The target was a death-on-curing family toxin of a type II toxin-antitoxin system from Thiotrichales.

Target sequence: MAYVLLSVEQIEYLHEEVLYDGELSGLAGDKSLASVLARVEHRLTYGLINDVYELAATYATVLAVGHVFNDGNKRTAFTTMNVCLVLNGIDPQFDVIEAADILIEIAQGKKNEQDLAVWLRNRTTNN

Starting minibinder sequence: MSLEEKLKEILAILREAIKKGELISEEEKKEIVAVLREKIEKVEISEKDRRFLRRRLKRVEKSRNPLLGMALYVIIQEIEGGNPFQ

Predicted starting complex, target first:
């Protein structure tokens, strides 16, 4: 697998870029972004990520569910997902409201990263 | 060249730079910022969102961060369709 991965530094930079004025930047409590991203690398090592859509959806899921930042967790997750697709040669032209709904359901435990990956794959293939 | 055509070219430049890990030159940054400044003033968005985008563009303009291309890309996406968690 020759995926282009996002680093801790890159995701922290994206987090800072999506914060509104007055929101609190940085990691919540004793959270570790490196530990959250290690889950992505673990899934890669164990063959649980098999295309770029699963990779992007995994980034979105671990960031949205992990609550690693004080503010902007879902915004960071959505933006990181899009940048991941771009890094791997996919142009993300999908309905942002539908993507948001799936991320909300993931945060609620109603859906998982595979649901999002299927949705991403169908949109970028059919669009 | 229309503003929309300029934005398409900028997106192509940014996608390639991001994909290859290449830096945006100061000259390219100046050109991109000028186009985005014009677009921000013309796009149909709330005044709150317009102020937010103006501030972000100013921060990017002053930045020498090697991840600048990603920041510019994010600004364009928010102009074109927004981040849905705003």
């Amino acid at each position: 697998m020759a995926y282009v991965l996002l680093s801790v530094e890159q995701i922290e930079y994206l987090h800072e870029e999506v914060l509104y004025d007055g929101e609190l930047s940085g990691l919540a409590g004793d959270k570790s972004l490196a530990s959250v991203l290690a889950r992505v690398e673990h899934r890669l090592t164990y063959g649980l990520i098999n295309d770029v859509y699963e990779l992007a959806a995994t980034y979105a899921t671990v960031l949205a569910v992990g609550h690693v930042f004080n503010d902007g967790n879902k915004r960071t997750a959505f933006t990181t997902m899009n940048v991941c697709l771009v890094l791997n040669g996919i142009d993300p032209q999908f309905d942002v409201i539908e993507a948001a709904d799936i991320l909300i359901e993931i945060a609620q435990g109603k859906k998982n990263e595979q649901d999002l990956a299927v949705w991403l794959r169908n949109r970028t293939t059919n669009n | 060249m229309s503003l929309e055509e300029k934005l398409k070219e900028i997106l192509a430049i940014l996608r390639e730079a991001i994909k290859k890990g290449e830096l945006i030159s100061e000259e390219e940054k100046k050109e991109i910022v000028a186009v985005l400044r014009e677009k921000i003033e013309k796009v149909e968005i709330s005044e709150k969102d317009r102020r937010f985008l103006r501030r972000r563009l100013k921060r990017v303009e002053k930045s020498r961060n090697p991840l600048l291309g990603m920041a510019l890309y994010v600004i364009i996406q928010e102009i074109e369709g927004g981040n849905p968690f705003q």

All structures and binding outcomes described here were computed by a model, and none was measured.

The first variant carried Lys19Ser, a probable wash for predicted binding. Lys19, in the binder's first helix, only grazed the target's Leu87, and serine made similarly faint contact with Val86 and Leu87. There seemed to be little to lose here, and the starting design remained the parent sequence.

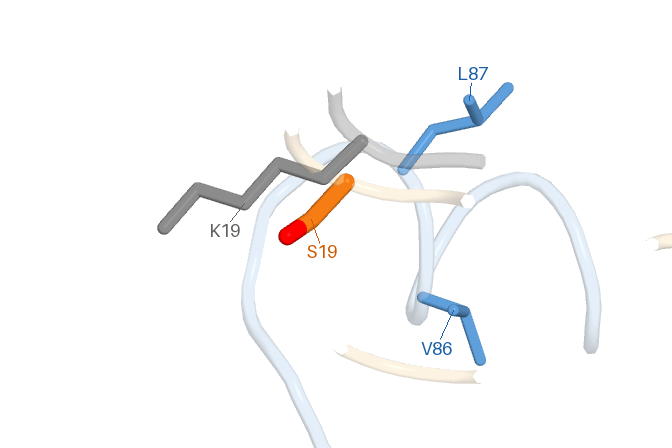
Lys19Ser beside the target's Val86 and Leu87, with the old side chain in gray, the new one in orange and target residues in blue. Each close-up shows one of several predicted models, with close polar atoms joined by dashes; the discussion ignores those that don't recur across predictions.

Next to the parent sequence, the Ala34Glu variant was predicted to bind equally well. Position 34 lay in the binder's second helix, where neither alanine nor glutamate had a lasting contact with the target. The edit was set aside.

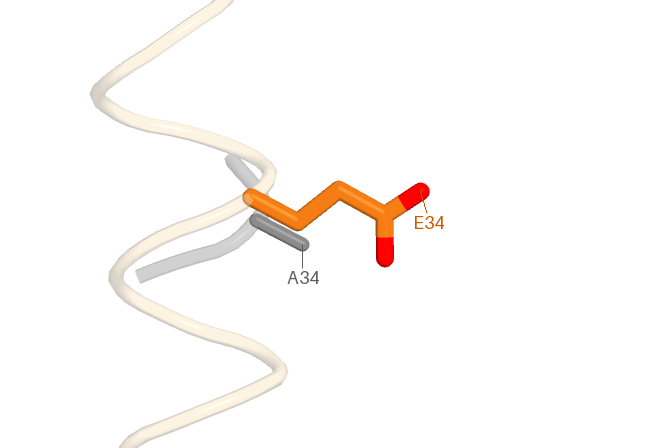
Ala34Glu, with no target residue near enough to be drawn.

A variant with Phe52Gln, Arg56Leu, Leu67Gln and Gly81Ser was set against the parent sequence, and its predicted binding was far inferior. In the binder's third helix, Phe52 had rested on the target's Leu19 and Tyr20, while Arg56 had formed a salt bridge and a backbone hydrogen bond with Glu17. In the fourth helix, Leu67 had lain against the target's Glu9, Gln10 and Tyr13, and Gly81 had brushed Val96. The variant could not be placed reliably and was dropped. Making two hydrophobic contacts polar while removing a charge pair may have been too much at once.

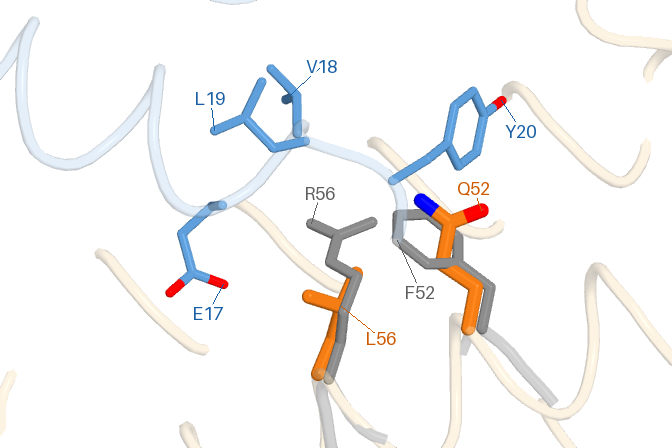
Phe52Gln and Arg56Leu laid onto the parent's pose, with the target's Glu17, Val18, Leu19 and Tyr20.

There was reason to expect that Phe52Pro, Leu68His, Ala71Val and Phe85Arg together made binding much weaker. Phe85, in the binder's tail, had nestled among the target's Lys74, Arg75, Phe78, Ala100, Leu103 and Ile104. In the fourth helix, Ala71 had met the target's Tyr13 and Glu17, and Leu68 had just reached Tyr13. No dependable binding mode emerged, and the edits were discarded. Arginine would put a positive charge in a greasy pocket rimmed by positive residues, and proline could distort the third helix, but neither was tested alone.

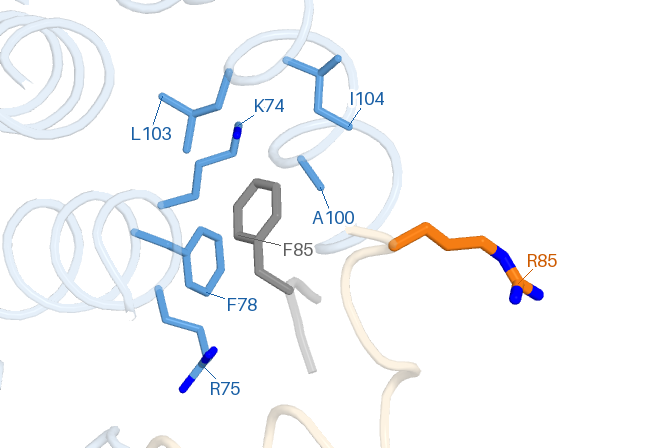
Phe85Arg laid onto the parent's pose, with the target's Lys74, Arg75, Phe78, Ala100, Leu103 and Ile104.

After Arg15Glu, Phe52Tyr, Leu68Ile and Val74Phe, the predicted affinity was far lower. Arg15, in the binder's first helix, had touched the target's Val86 and paired with Asp91, which glutamate would tend to repel. Val74, in the fourth helix, had sat against the target's Thr79, where a phenyl ring might not fit. The other two edits were chemically milder. With no trustworthy arrangement of the complex, these explanations remained guesses, and the parent sequence stood.

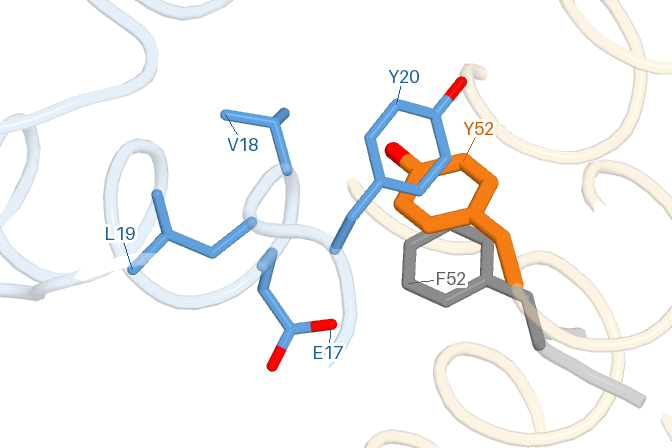
Phe52Tyr with the target's Glu17, Val18, Leu19 and Tyr20.

Ala34Glu combined with Asn65Asp was a probable improvement in modelled binding. Glu34 stayed clear of the target, and Asp65, in the loop before the binder's fourth helix, touched the target's Tyr13 as asparagine had. Elsewhere, Arg15 traded its salt bridge with the target's Asp91 for a hydrogen bond to the Val86 backbone. The binder's Lys19 and Val74 reached the target's Val4 and Glu17 respectively, while Phe52 left Leu19.

Since Ala34Glu alone had made no difference, Asn65Asp was the likelier contributor. Its own contact did not explain the gain, although aspartate often stabilizes the start of a helix. This variant became the parent sequence.

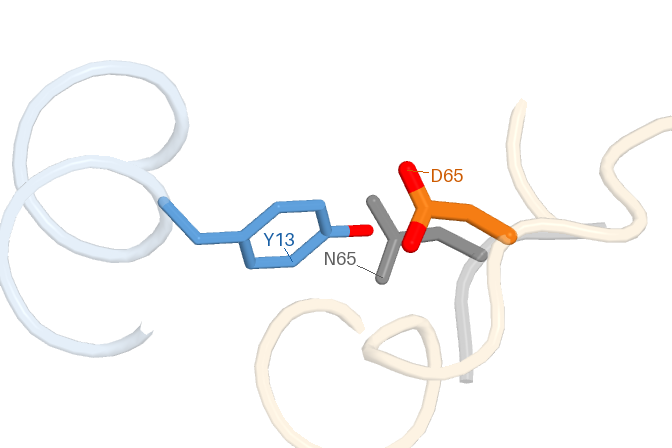
Asn65Asp beside the target's Tyr13.

Compared with that parent sequence, the variant with Arg15Lys, Asp65Lys, Asn83Leu and Phe85Tyr was predicted to bind worse. Asn83, in the binder's tail, had hydrogen-bonded to the target's Thr79 and the backbone of Arg75. Leucine could do neither and merely skimmed Tyr20. Tyr85 gained a hydrogen bond to the target's Ala100 backbone, but lost Phe78, Leu103 and the backbone bond to Arg75. Lys15 paired with the target's Asp91, and Lys65 still met Tyr13. A less well seated tail was a plausible cause, and none of the edits was kept.

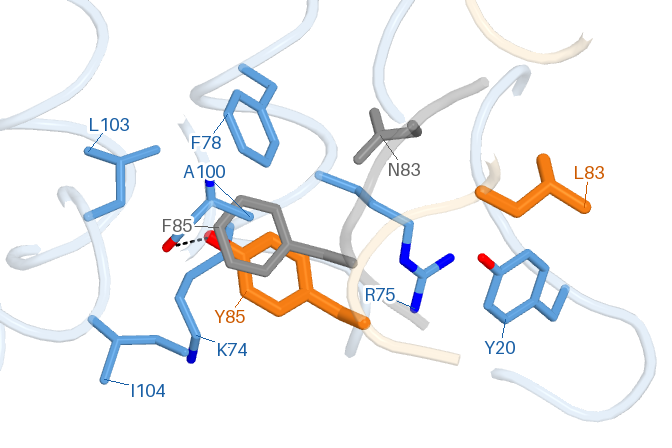
Phe85Tyr and Asn83Leu with the target's Tyr20, Lys74, Arg75, Phe78, Ala100, Leu103 and Ile104.

The Leu68Val variant was indistinguishable from the parent sequence in predicted binding. Both side chains only brushed the target's Tyr13, suggesting that position 68 lay at the margin of the interface. The binder's Arg15 regained the target's Asp91, and Phe52 picked up Val18 and Leu19, but other contacts lapsed. Leu68 was retained.

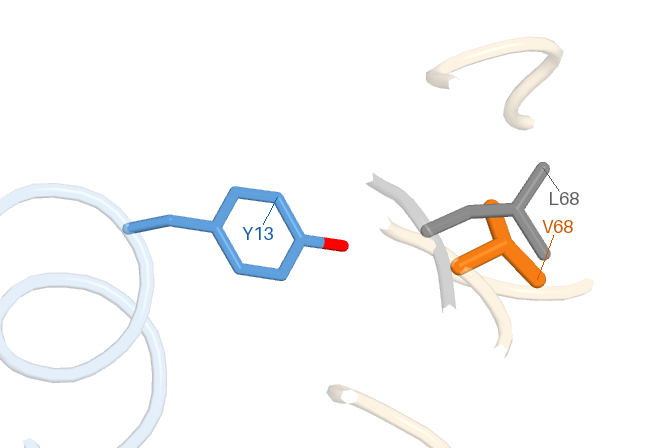
Leu68Val beside the target's Tyr13.

Arg55Lys, Arg56Lys, Leu67Met and Leu68Trp together were expected to make binding neither stronger nor weaker. Lys55 lost arginine's salt bridge with the target's Asp21, whereas Lys56 kept the backbone hydrogen bond to Glu17 and added a salt bridge there. Met67 extended beyond the target's Tyr13 to Glu9 and Gln10, but even tryptophan at 68 hardly met Tyr13. The edits largely preserved charge and hydrophobicity, which may explain the tolerance. They were not carried forward.

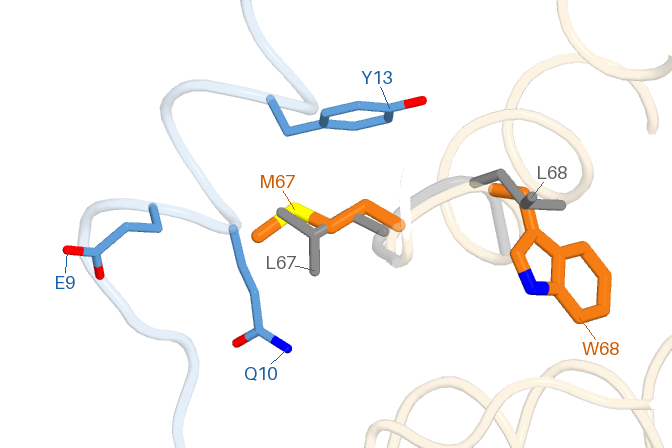
Leu67Met and Leu68Trp with the target's Glu9, Gln10 and Tyr13.

After Phe52Leu and Leu68Ala, the computed affinity was about the same. Leu52 leaned on the target's Tyr20 as phenylalanine had, so an aromatic ring appeared unnecessary there. Ala68 stayed at the fringe of the target's Tyr13, like the larger residues before it. The parent sequence was unchanged.

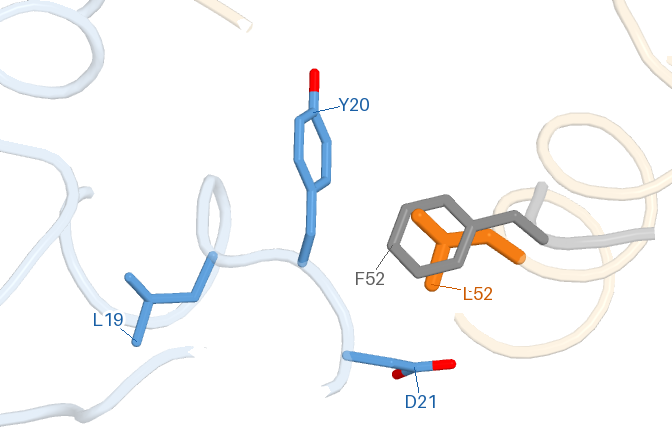
Phe52Leu with the target's Leu19, Tyr20 and Asp21.

The combination of Leu68Lys, Met70Gln, Val74Ala and Gly81Asp was a probable impairment of predicted binding, and a large one. In the binder's fourth helix, Met70 had lain against the target's Gln10, Tyr13 and Leu14, and Val74 against Glu17 and Val18. The model could not settle on a placement for the variant, which was rejected. A polar residue at 70 and a smaller one at 74 probably eroded the helix's hydrophobic face, though the new charges at the peripheral positions 68 and 81 could also have contributed.

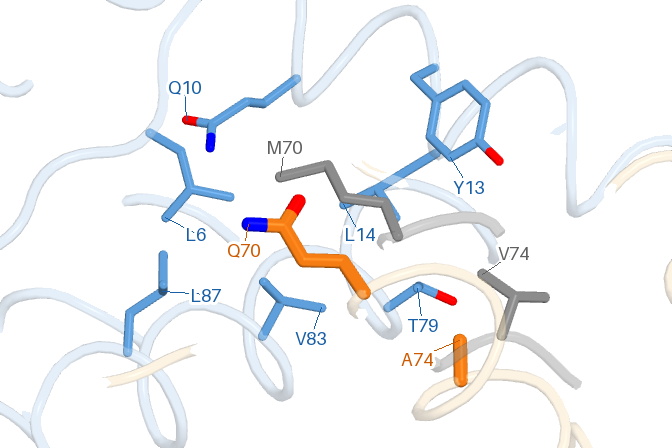
Met70Gln and Val74Ala with the target's Leu6, Gln10, Tyr13, Leu14, Thr79, Val83 and Leu87.

Next to the parent sequence, the Met70Leu variant was predicted to bind far better. The binder shifted on the target, and Leu70 settled against the target's Val86 and Leu87 in place of Gln10, Tyr13 and Leu14. The binder's Leu11 joined it at Val86, Arg15 gained Leu87, and Asp49 hydrogen-bonded to the target's Tyr20. Meanwhile, the binder's Asp65 and Ala71 let go of Tyr13.

As the only edit, Met70Leu accounted for the gain. Leucine is branched and less flexible than methionine, and it may have fitted this aliphatic patch more snugly, favoring the new position. The variant became the parent sequence.

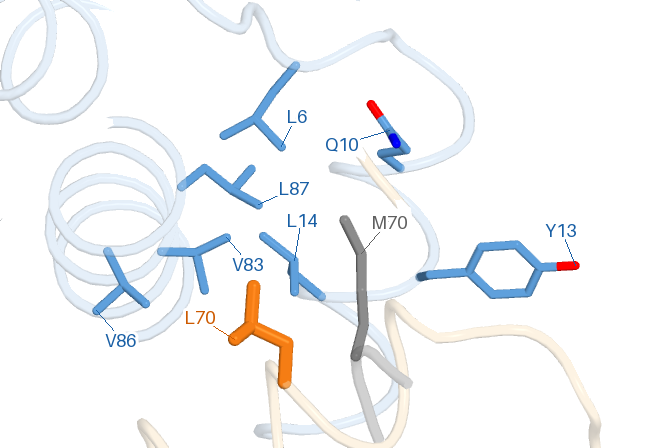
Met70Leu with the target's Leu6, Gln10, Tyr13, Leu14, Val83, Val86 and Leu87.

A variant with Arg15Leu, Arg55Ala, Arg56Phe and Phe85Leu was set against this parent sequence, and its predicted binding was much the same. Leu15 covered the target's Val86 and Leu87 without arginine's hydrogen bond. Ala55 gave up the salt bridge to the target's Asp21, and Phe56 touched Glu17 but lost the salt bridge and backbone hydrogen bonds. Leu85 occupied most of the tail's pocket, though it missed the target's Leu103 and the backbone bond to Arg75. The arginines thus seemed dispensable, unless new hydrophobic contacts masked their loss. The edits were not adopted.

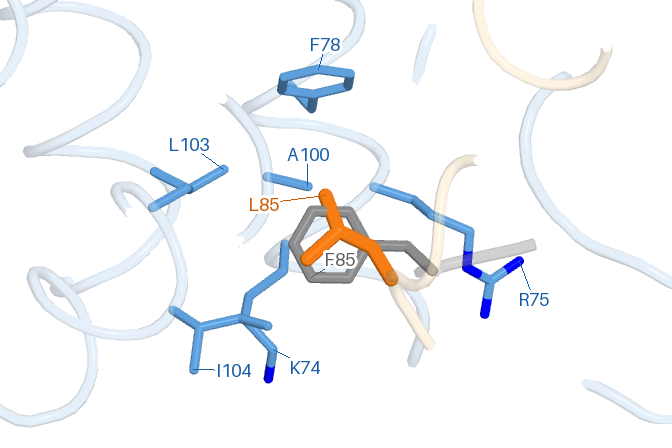
Phe85Leu with the target's Lys74, Arg75, Phe78, Ala100, Leu103 and Ile104.

There was reason to expect that Glu78Gln with Phe85Val made binding weaker. Gln78, in the binder's fourth helix, preserved glutamate's contact with the target's Phe78 and its hydrogen bonds to Thr79 and Asn82. Val85 still met the target's Lys74 and Arg75 but no longer reached Phe78, Ala100, Leu103 or Ile104. Valine was probably too short for the pocket that leucine had largely filled, although the lost charge at 78 could not be excluded. Both edits were dropped.

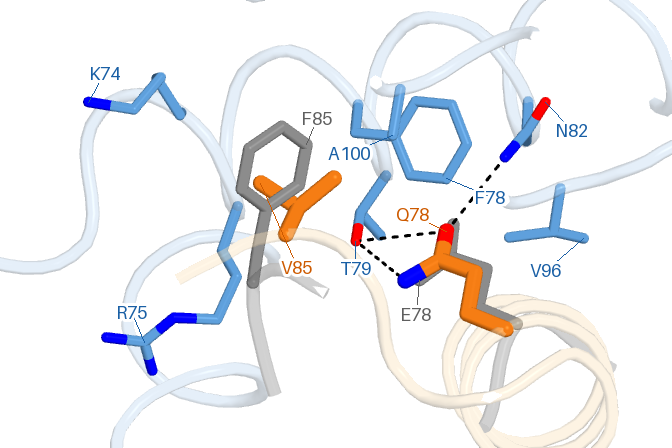
Phe85Val and Glu78Gln with the target's Lys74, Arg75, Phe78, Thr79, Asn82, Val96 and Ala100.

After Leu11Glu, Ser25Glu, Ile75Leu and Glu80Ala, the predicted affinity was higher. Glu11, in the binder's first helix, still touched the target's Val86, and Leu75, in the fourth, kept Glu17 but lost Val18. Loop position 25 and helical position 80 stayed off the target. In the binder's tail, Asn83 gained a hydrogen bond to the target's Tyr20 and Pro84 gained Phe78 and Val96, while Gln86 lost Tyr20 and Arg75. The edited residues' own contacts did not explain the improvement, which may have come from the tail's resettling. All four edits passed into the parent sequence.

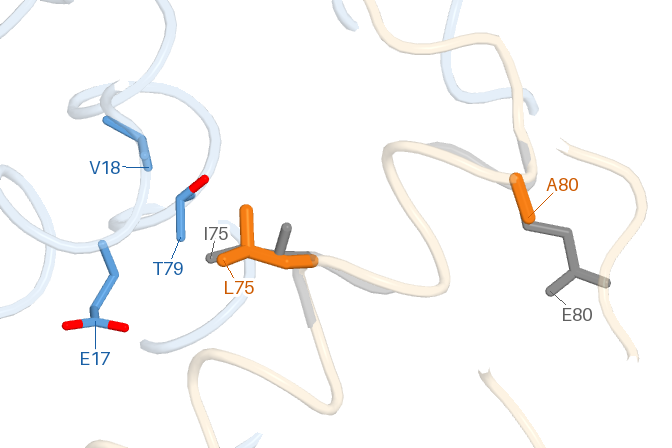
Ile75Leu and Glu80Ala with the target's Glu17, Val18 and Thr79.

Leu70Gln with Glu78Lys was a probable impairment, with a large fall in predicted binding. Gln70 kept the target's Leu87 but lost Val86. Lys78 gave up the target's Thr79, retained Phe78 and Asn82, and stretched to Val96 and the Pro92 backbone. Both variants containing Gln70 fared much worse, consistent with a need for a nonpolar residue there, but the charge reversal at 78 may have shared the blame. Neither edit was kept.

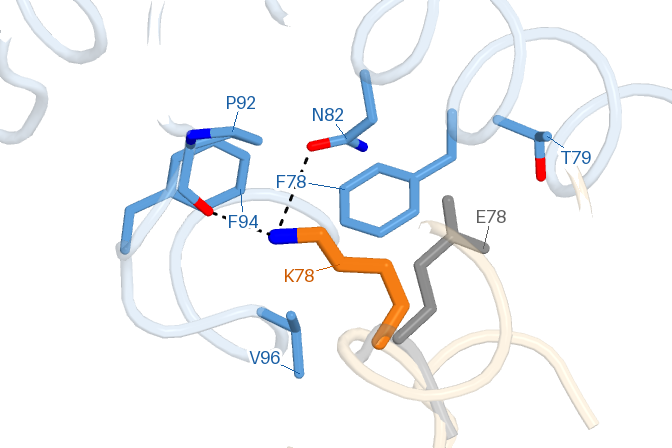
Glu78Lys with the target's Phe78, Thr79, Asn82, Pro92, Phe94 and Val96.

The best design therefore carried Leu11Glu, Ser25Glu, Ala34Glu, Asn65Asp, Met70Leu, Ile75Leu and Glu80Ala. It had a confidently modelled interface and was predicted to bind far better than the starting design.

Final minibinder sequence: MSLEEKLKEIEAILREAIKKGELIEEEEKKEIVEVLREKIEKVEISEKDRRFLRRRLKRVEKSRDPLLGLALYVLIQEIAGGNPFQ

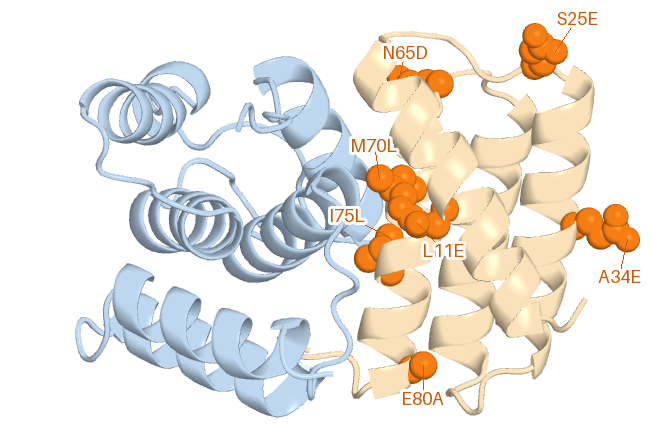
The whole final complex, with the target in pale blue, the binder in pale orange and side chains that differ from the start as orange spheres.

The predictions favored a binder that covered two hydrophobic sites. The target's Val86 and Leu87 were best served by leucine at binder position 70, the only edit shown to help on its own. The pocket formed by the target's Phe78, Ala100, Leu103 and Ile104 suited phenylalanine or leucine at binder position 85, with Pro84 alongside. Between these sites, the binder's Glu78 hydrogen-bonded to the target's Thr79 and Asn82, and Val74 met Asn82 and Val83.

Around the target's Tyr20, the favored design offered a hydrophobic residue at 52 and hydrogen bonds from Asp49 and Asn83, while Leu67 covered the target's Gln10, Tyr13 and Leu14. Binder arginines 55, 56 and 59 complemented the target's Asp21 and Glu17, though the first two appeared replaceable, and position 68 tolerated nonpolar residues of very different sizes. On the evidence of combined edits only, the predictions argued against glutamine at 70, lysine at 78, leucine at 83, and valine, tyrosine or arginine at 85.